The target was an HPr domain-containing protein from Clostridia.

Target sequence: MKEFNVYLNSIDKVKNFVEKMSKYPFDIDIVSGRYVIDAKSIMGIFSLNLENQLTVIPHTEDEEALSKFSDDIKEYIA

Starting nanobody, numbered sequentially rather than by an antibody scheme: ELQLVESGGGLVQAGGSLTVSCAASGFTFSIRVMGWSRQAPGKERELVAMINKLDMIRYADTVEGRFTISRDNAKNTLYLQMNSLKPEDTAMYYCVANVFRPRGSYYVGVDYWGQGTQVTVSG

Predicted starting complex, target first:
Amino acid sequence: MKEFNVYLNSIDKVKNFVEKMSKYPFDIDIVSGRYVIDAKSIMGIFSLNLENQLTVIPHTEDEEALSKFSDDIKEYIA
Amino acid sequence: ELQLVESGGGLVQAGGSLTVSCAASGFTFSIRVMGWSRQAPGKERELVAMINKLDMIRYADTVEGRFTISRDNAKNTLYLQMNSLKPEDTAMYYCVANVFRPRGSYYVGVDYWGQGTQVTVSG
Repeated sequence: MKEFNVYLNSIDKVKNFVEKMSKYPFDIDIVSGRYVIDAKSIMGIFSLNLENQLTVIPHTEDEEALSKFSDDIKEYIA
Repeated sequence: ELQLVESGGGLVQAGGSLTVSCAASGFTFSIRVMGWSRQAPGKERELVAMINKLDMIRYADTVEGRFTISRDNAKNTLYLQMNSLKPEDTAMYYCVANVFRPRGSYYVGVDYWGQGTQVTVSG
């Protein structure tokens, strides 16, 4: 399972991130400690402490999808 | 049990005003992120306003300056005051809350949606 460590520490980052994640057909989780939210939920993301590093988990085994996802997430990498 | 019940929708002429309300129960109202999302026929859902536990408020660009979100923690009620309404504001308006629920050793954030209240703006 691929994991990506990110910071979403501005409103503009969160908006752009959710827009990108919402276009994928597979589930994407964000994990912060014991809290898990849907990366496609802007309200879920704003319920987290965004000063913390977050773990993003795309639930796919499709190598082409993972390559596109990796490119999309680069600008948020911690 | 968690419930979100919207009310106050209706038909209004362009340029008019309308307030929709959301009665909430089954969670601690004052500490959750809540908001209003709308969906017009054939369009994707759009988050138009949200408020967090610190009363930080965000609006969609399409409604900023015209819409006001507020809440009354004593009544567990969320409001959306809509002014200067336009035909493109016509949509079903949904109250939304993100609530963490226990799931094994984790807490999973879940968006809960009301059934919606229709707002129709005629030109």

All structures and binding changes were computational predictions, not measurements.

The first candidate, F100L, changed a nanobody CDR3 residue that rested against target Y35, I37 and S47. For this variant, the interface was predicted to bind worse. Leucine kept only target Y35, and binder N98 lost its hydrogen bond to target S47, suggesting that the ring was needed to span this patch. The starting design remained the current lead.

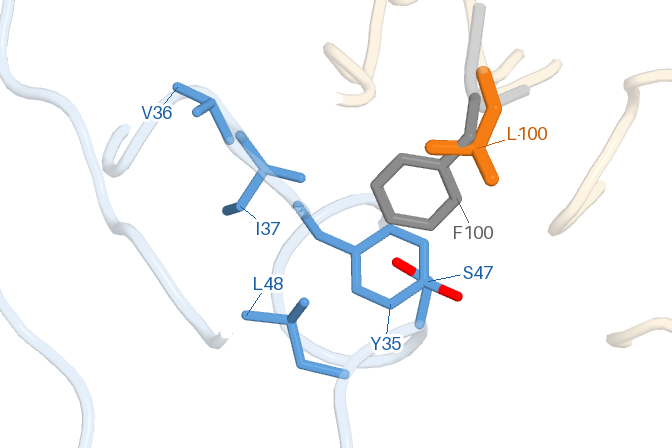
F100L, with the old side chain gray, the new one orange, and target Y35, V36, I37, S47 and L48 blue. Only one of the repeated predictions is pictured each time, with dashes for its possible hydrogen bonds; the text counts only contacts that most of the models share.

In V33T/M56L/Y107L, CDR1's V33 had touched target M43, F46 and S47, CDR2's M56 had no steady partner, and CDR3's Y107 had lain along target R34 to V36. The mutations were expected to leave the nanobody binding more tightly, and this became the current lead. T33 hydrogen-bonded to target S47, L56 reached target I11 and F46, and L107 preserved the backbone pairing. The added hydrophobic contact may have helped, though no mutation was isolated.

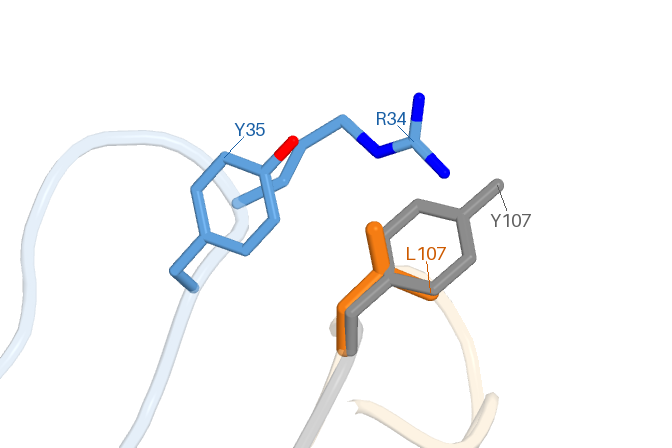
Y107L beside target R34 and Y35.

N98L/F100L/L107Y altered CDR3, where N98 met target M43, G44 and S47 and the other two flanked target Y35. By prediction, it bound less tightly than the current lead. L98 could not hydrogen-bond to target S47, and L100 again lost target I37 and S47; either loss could have contributed.

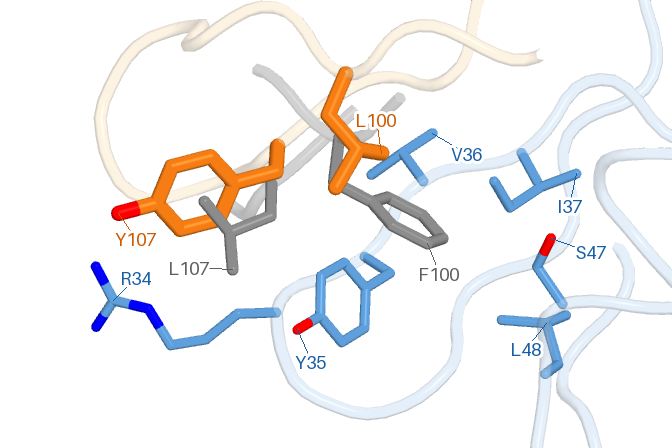
L107Y and F100L around target R34, Y35, I37 and S47.

K53S/V96L/S105R replaced residues that grazed target S47, packed against M43 and grazed R34, respectively. The modelled interface bound about the same, and the mutations were dropped. L96 still met target M43, while the other two positions seemed too peripheral to matter.

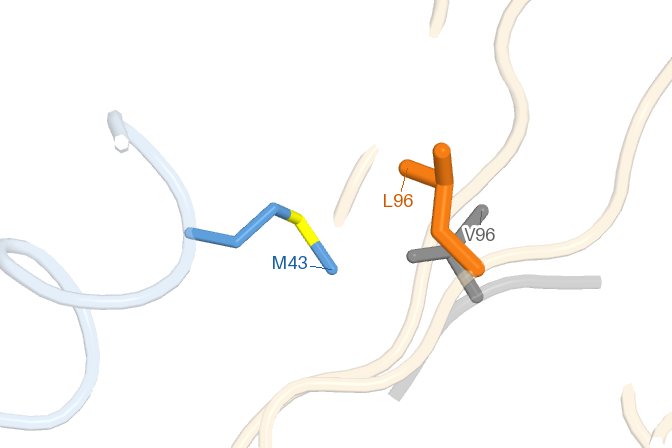
V96L beside target M43.

N98E put a charge where asparagine touched target M43, G44 and S47. It probably left binding weaker, according to the model. Glutamate kept the bond to target S47, but the nanobody shifted: its R103 gained a salt bridge to target D27, while its T33, L47 and L56 each lost a contact. A carboxylate may have suited this uncharged stretch of helix poorly.

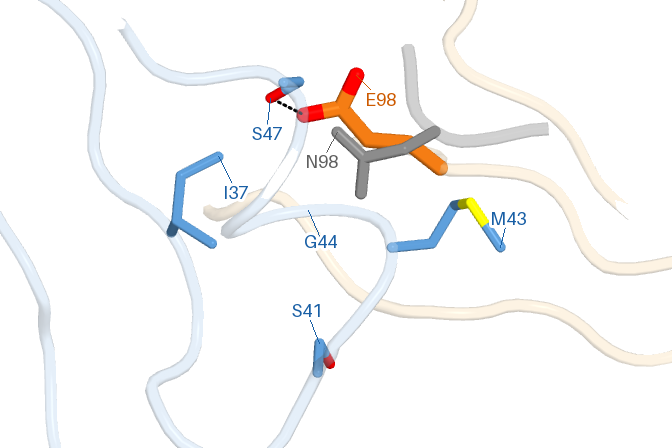
N98E among target S41, M43, G44 and S47.

R58L changed a CDR2 arginine that leaned on target I11. This candidate was expected to bind more tightly than the current lead, and replaced it. Leucine settled against target K15 and F46, plausibly adding hydrophobic packing while removing a positive charge near that lysine.

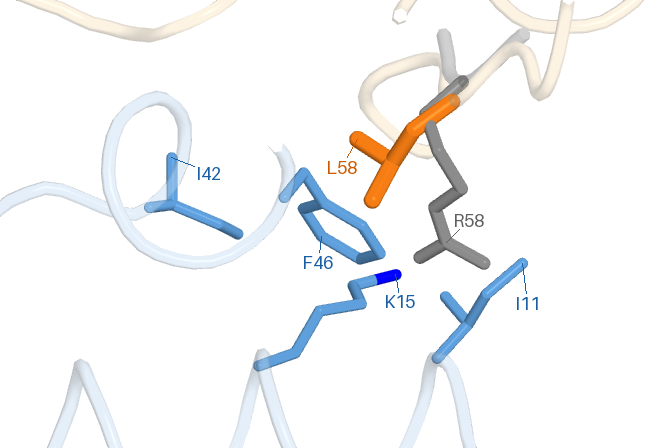
R58L among target I11, K15, I42 and F46.

Before L56I/N98S/G109L, L56 touched target F46, N98 bonded to target S47, and G109 paired with the backbone of target V36. The computed interface bound worse. I56 and L109 gained contacts, but the short S98 hardly reached the helix, and binder D111 lost its bond to target S41. Extra packing apparently did not repay the lost hydrogen bonds.

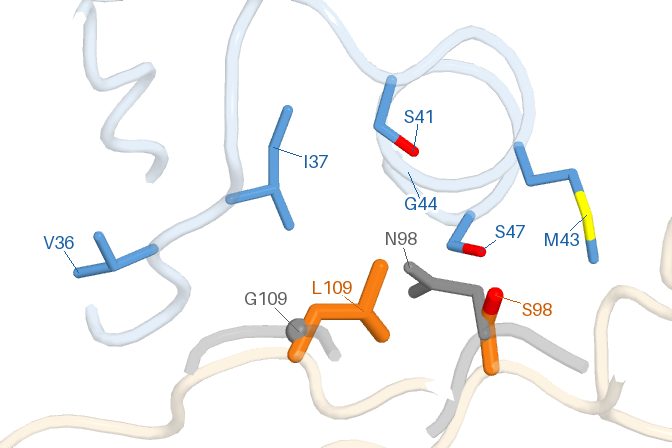
G109L and N98S near target V36, I37, S41 and S47.

N98H/S105D/D111H changed CDR3 residues that bonded to target S47, brushed R34 and bonded to S41, respectively. Together the mutations left predicted binding tighter, giving a new current lead. Both histidines kept the serine bonds, H98 added target G44, and D105 made a backbone hydrogen bond to target R34. Histidine may have filled more space while remaining polar, but individual contributions were unresolved.

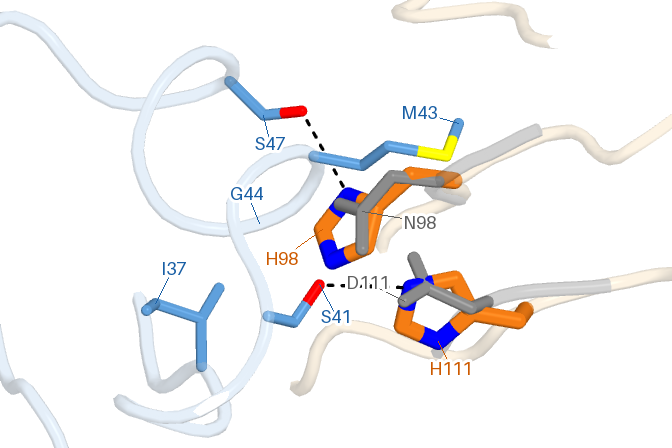
N98H and D111H near target S41, M43, G44 and S47.

N52D altered a CDR2 residue that lay against target F46 and bonded to its backbone. It was expected to bind about as well as the current lead and was not kept. Aspartate lost the bond and most of the contact, so these were probably dispensable.

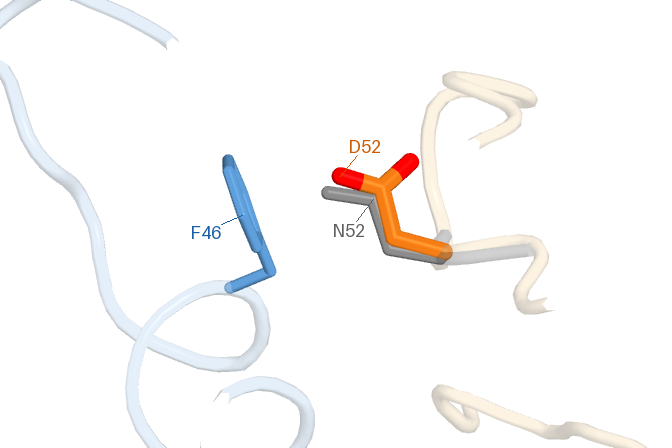
N52D beside target F46.

In F100L/Y106N/V108A, F100 had covered target Y35, I37 and S47, Y106 had covered target R34 and V36, and V108 had skimmed target V36. The modelled interface bound far worse. L100 lost target I37, N106 and A108 had no steady contacts, and two backbone bonds to target R34 disappeared. Despite new contacts elsewhere, the smaller side chains seemed to loosen CDR3 from the strand.

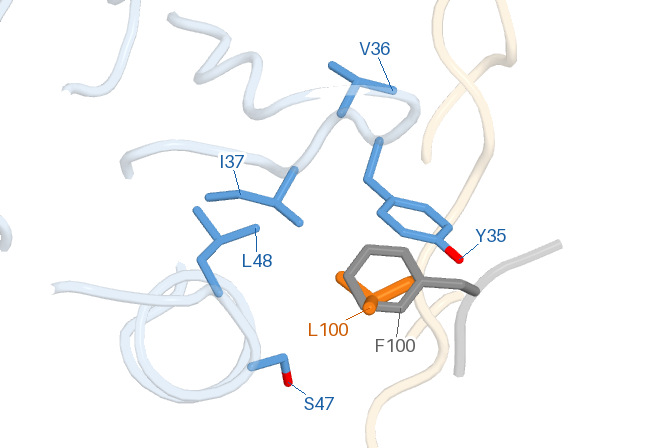
F100L near target Y35, I37 and S47.

T33V reverted the threonine that touched target M43 and bonded to S47. Predicted binding stayed about as tight, and threonine was retained. Valine packed against target M43, F46 and S47, while binder R32 bonded to that serine's backbone, perhaps offsetting the missing hydroxyl.

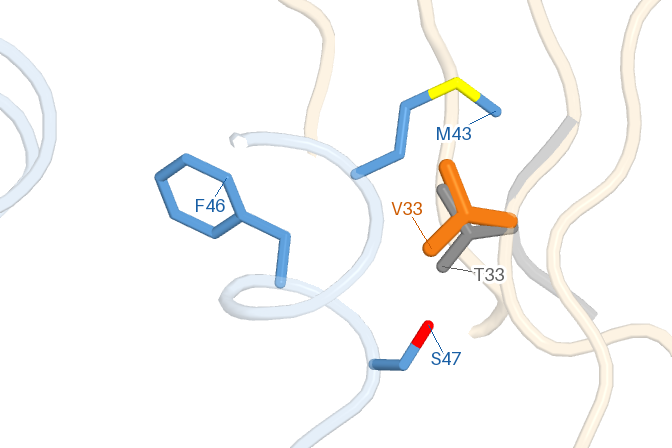
T33V among target M43, F46 and S47.

Before L58M/L107Y/G109V, L58 touched target I11, I42 and F46, while L107 and G109 paired with the target backbone. This candidate was expected to bind far less tightly than the current lead. M58 and Y107 added contacts, but V109 lost the backbone bond to target V36, and binder H111 lost target S41. As with G109L, a side chain here may have crowded the loop, although neither was tested alone.

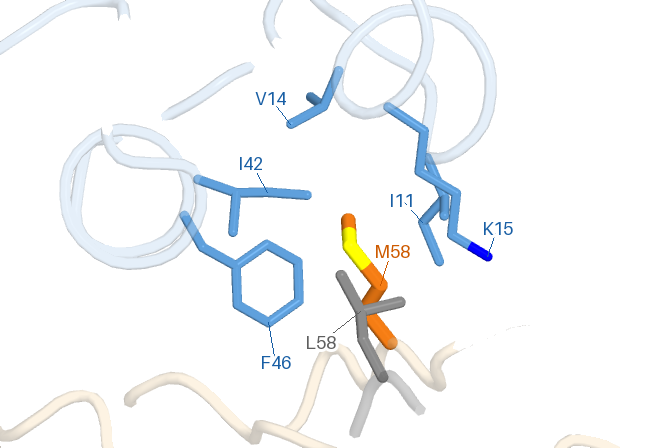
L58M among target I11, V14, K15, I42 and F46.

T33V/Y106L/L107Y changed the threonine bonded to target S47 and two residues lining target R34 to V36. The computed interface bound much as before, so the current lead stood. V33 lost the hydrogen bond and L106 lost target V36, but Y107 kept the backbone pairing, which probably mattered more.

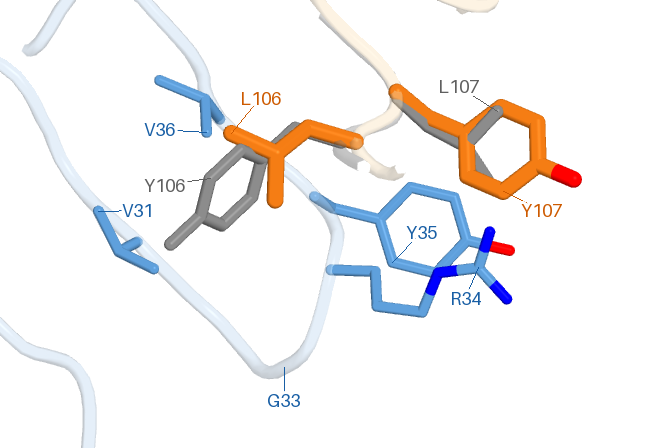
L107Y and Y106L along target R34, Y35 and V36.

In T33P/H98G/L107I, the first two residues had bonded to target S47, and the third had rested on target Y35. The mutations left modelled binding far weaker. I107 stayed paired with the strand, but both serine bonds vanished and framework L47 lost target M43. Glycine likely left a gap over the helix, and proline may have strained CDR1.

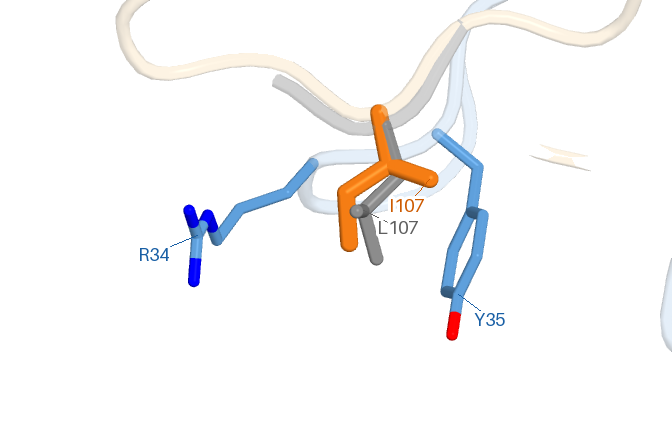
L107I beside target R34 and Y35.

M50L changed a CDR2 residue lying on target M43 and F46. It was predicted to bind about as well as the current lead and was set aside. L50 gained target I42 as binder L58 lost it, apparently an even trade.

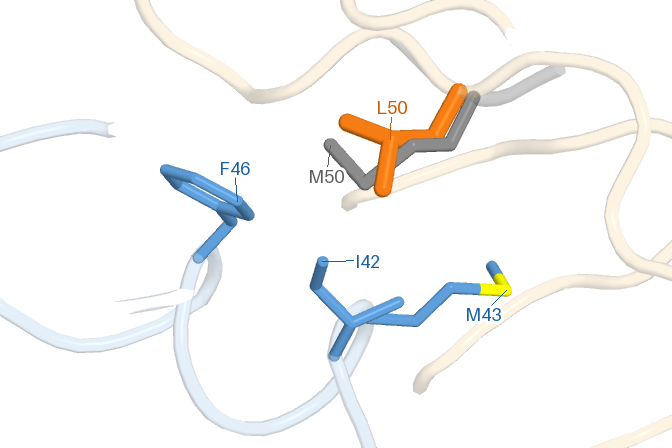
M50L among target I42, M43 and F46.

L58E replaced the leucine on target I11, I42 and F46. The predicted interface bound about the same, and leucine stayed. Glutamate exchanged that packing for a salt bridge with target K15, suggesting two comparable ways to complement a hydrophobic patch edged by lysine.

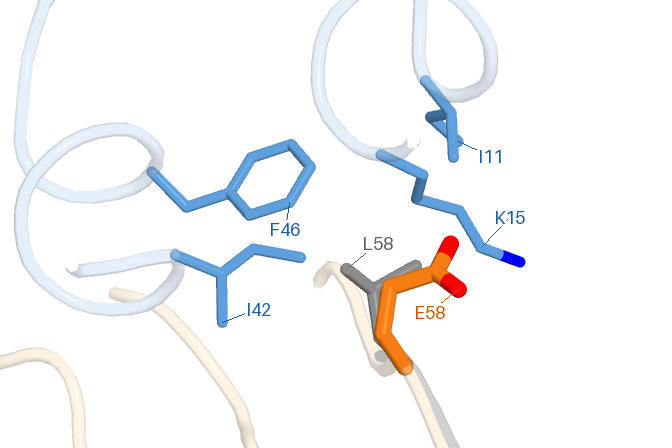
L58E among target I11, K15, I42 and F46.

G35Y/A97V/F100M changed two binder residues that scarcely reached target M43, plus the ring on target Y35, I37 and S47. Computed binding was left far weaker. The new CDR1 tyrosine met target M43, which binder L47 lost, and M100 lost target S47. Crowding, removal of the ring, or both could have been responsible.

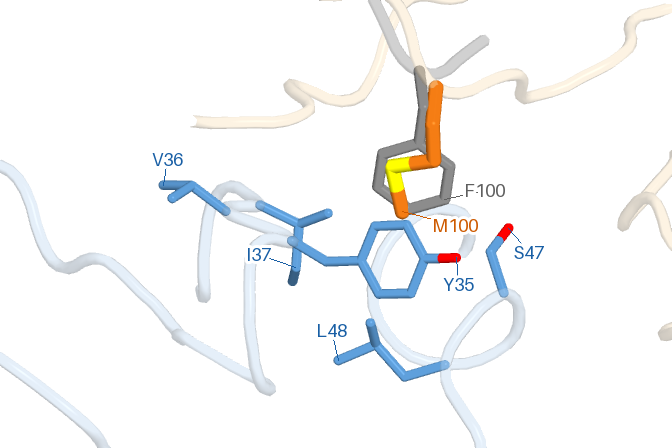
F100M near target Y35, I37 and S47.

The best design carried V33T/M56L/R58L/N98H/S105D/Y107L/D111H and was predicted to bind far better than the start, with a confidently modelled interface.

Final sequence: ELQLVESGGGLVQAGGSLTVSCAASGFTFSIRTMGWSRQAPGKERELVAMINKLDLILYADTVEGRFTISRDNAKNTLYLQMNSLKPEDTAMYYCVAHVFRPRGDYLVGVHYWGQGTQVTVSG

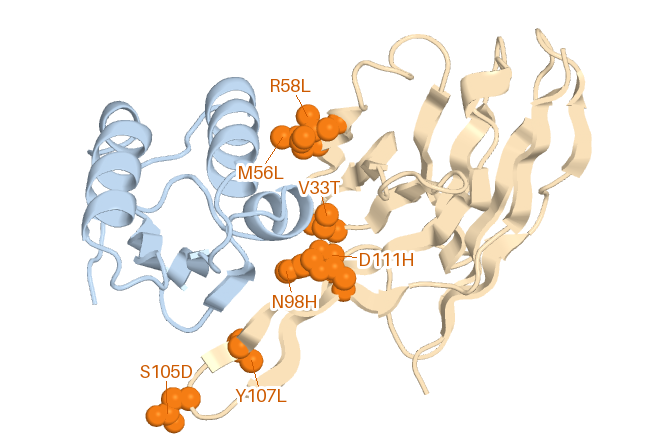
The final complex, with the target pale blue, the binder pale orange and the mutated side chains as orange spheres.

Overall, the predictions favored a binder that covered the target's hydrophobic helical face while pairing with the neighboring strand. Nonpolar side chains at binder 47, 50, 56, 58 and 96 covered target I11, I42, M43 and F46, although glutamate served comparably at 58. Hydrogen-bonding residues at binder 98 and 111, histidines in the best design, met target S47 and S41, while binder 33 accepted threonine or valine.

Along the strand, the predictions favored phenylalanine at binder 100, a large side chain at 106, glycine at 109, and intact backbone bonds from 107 and 109. They disfavored arginine at 58, glutamate at 98 and leucine at 100. On the weaker evidence of combined mutations, they also disfavored small or nonpolar residues at binder 98 and added bulk at binder 35 or 109.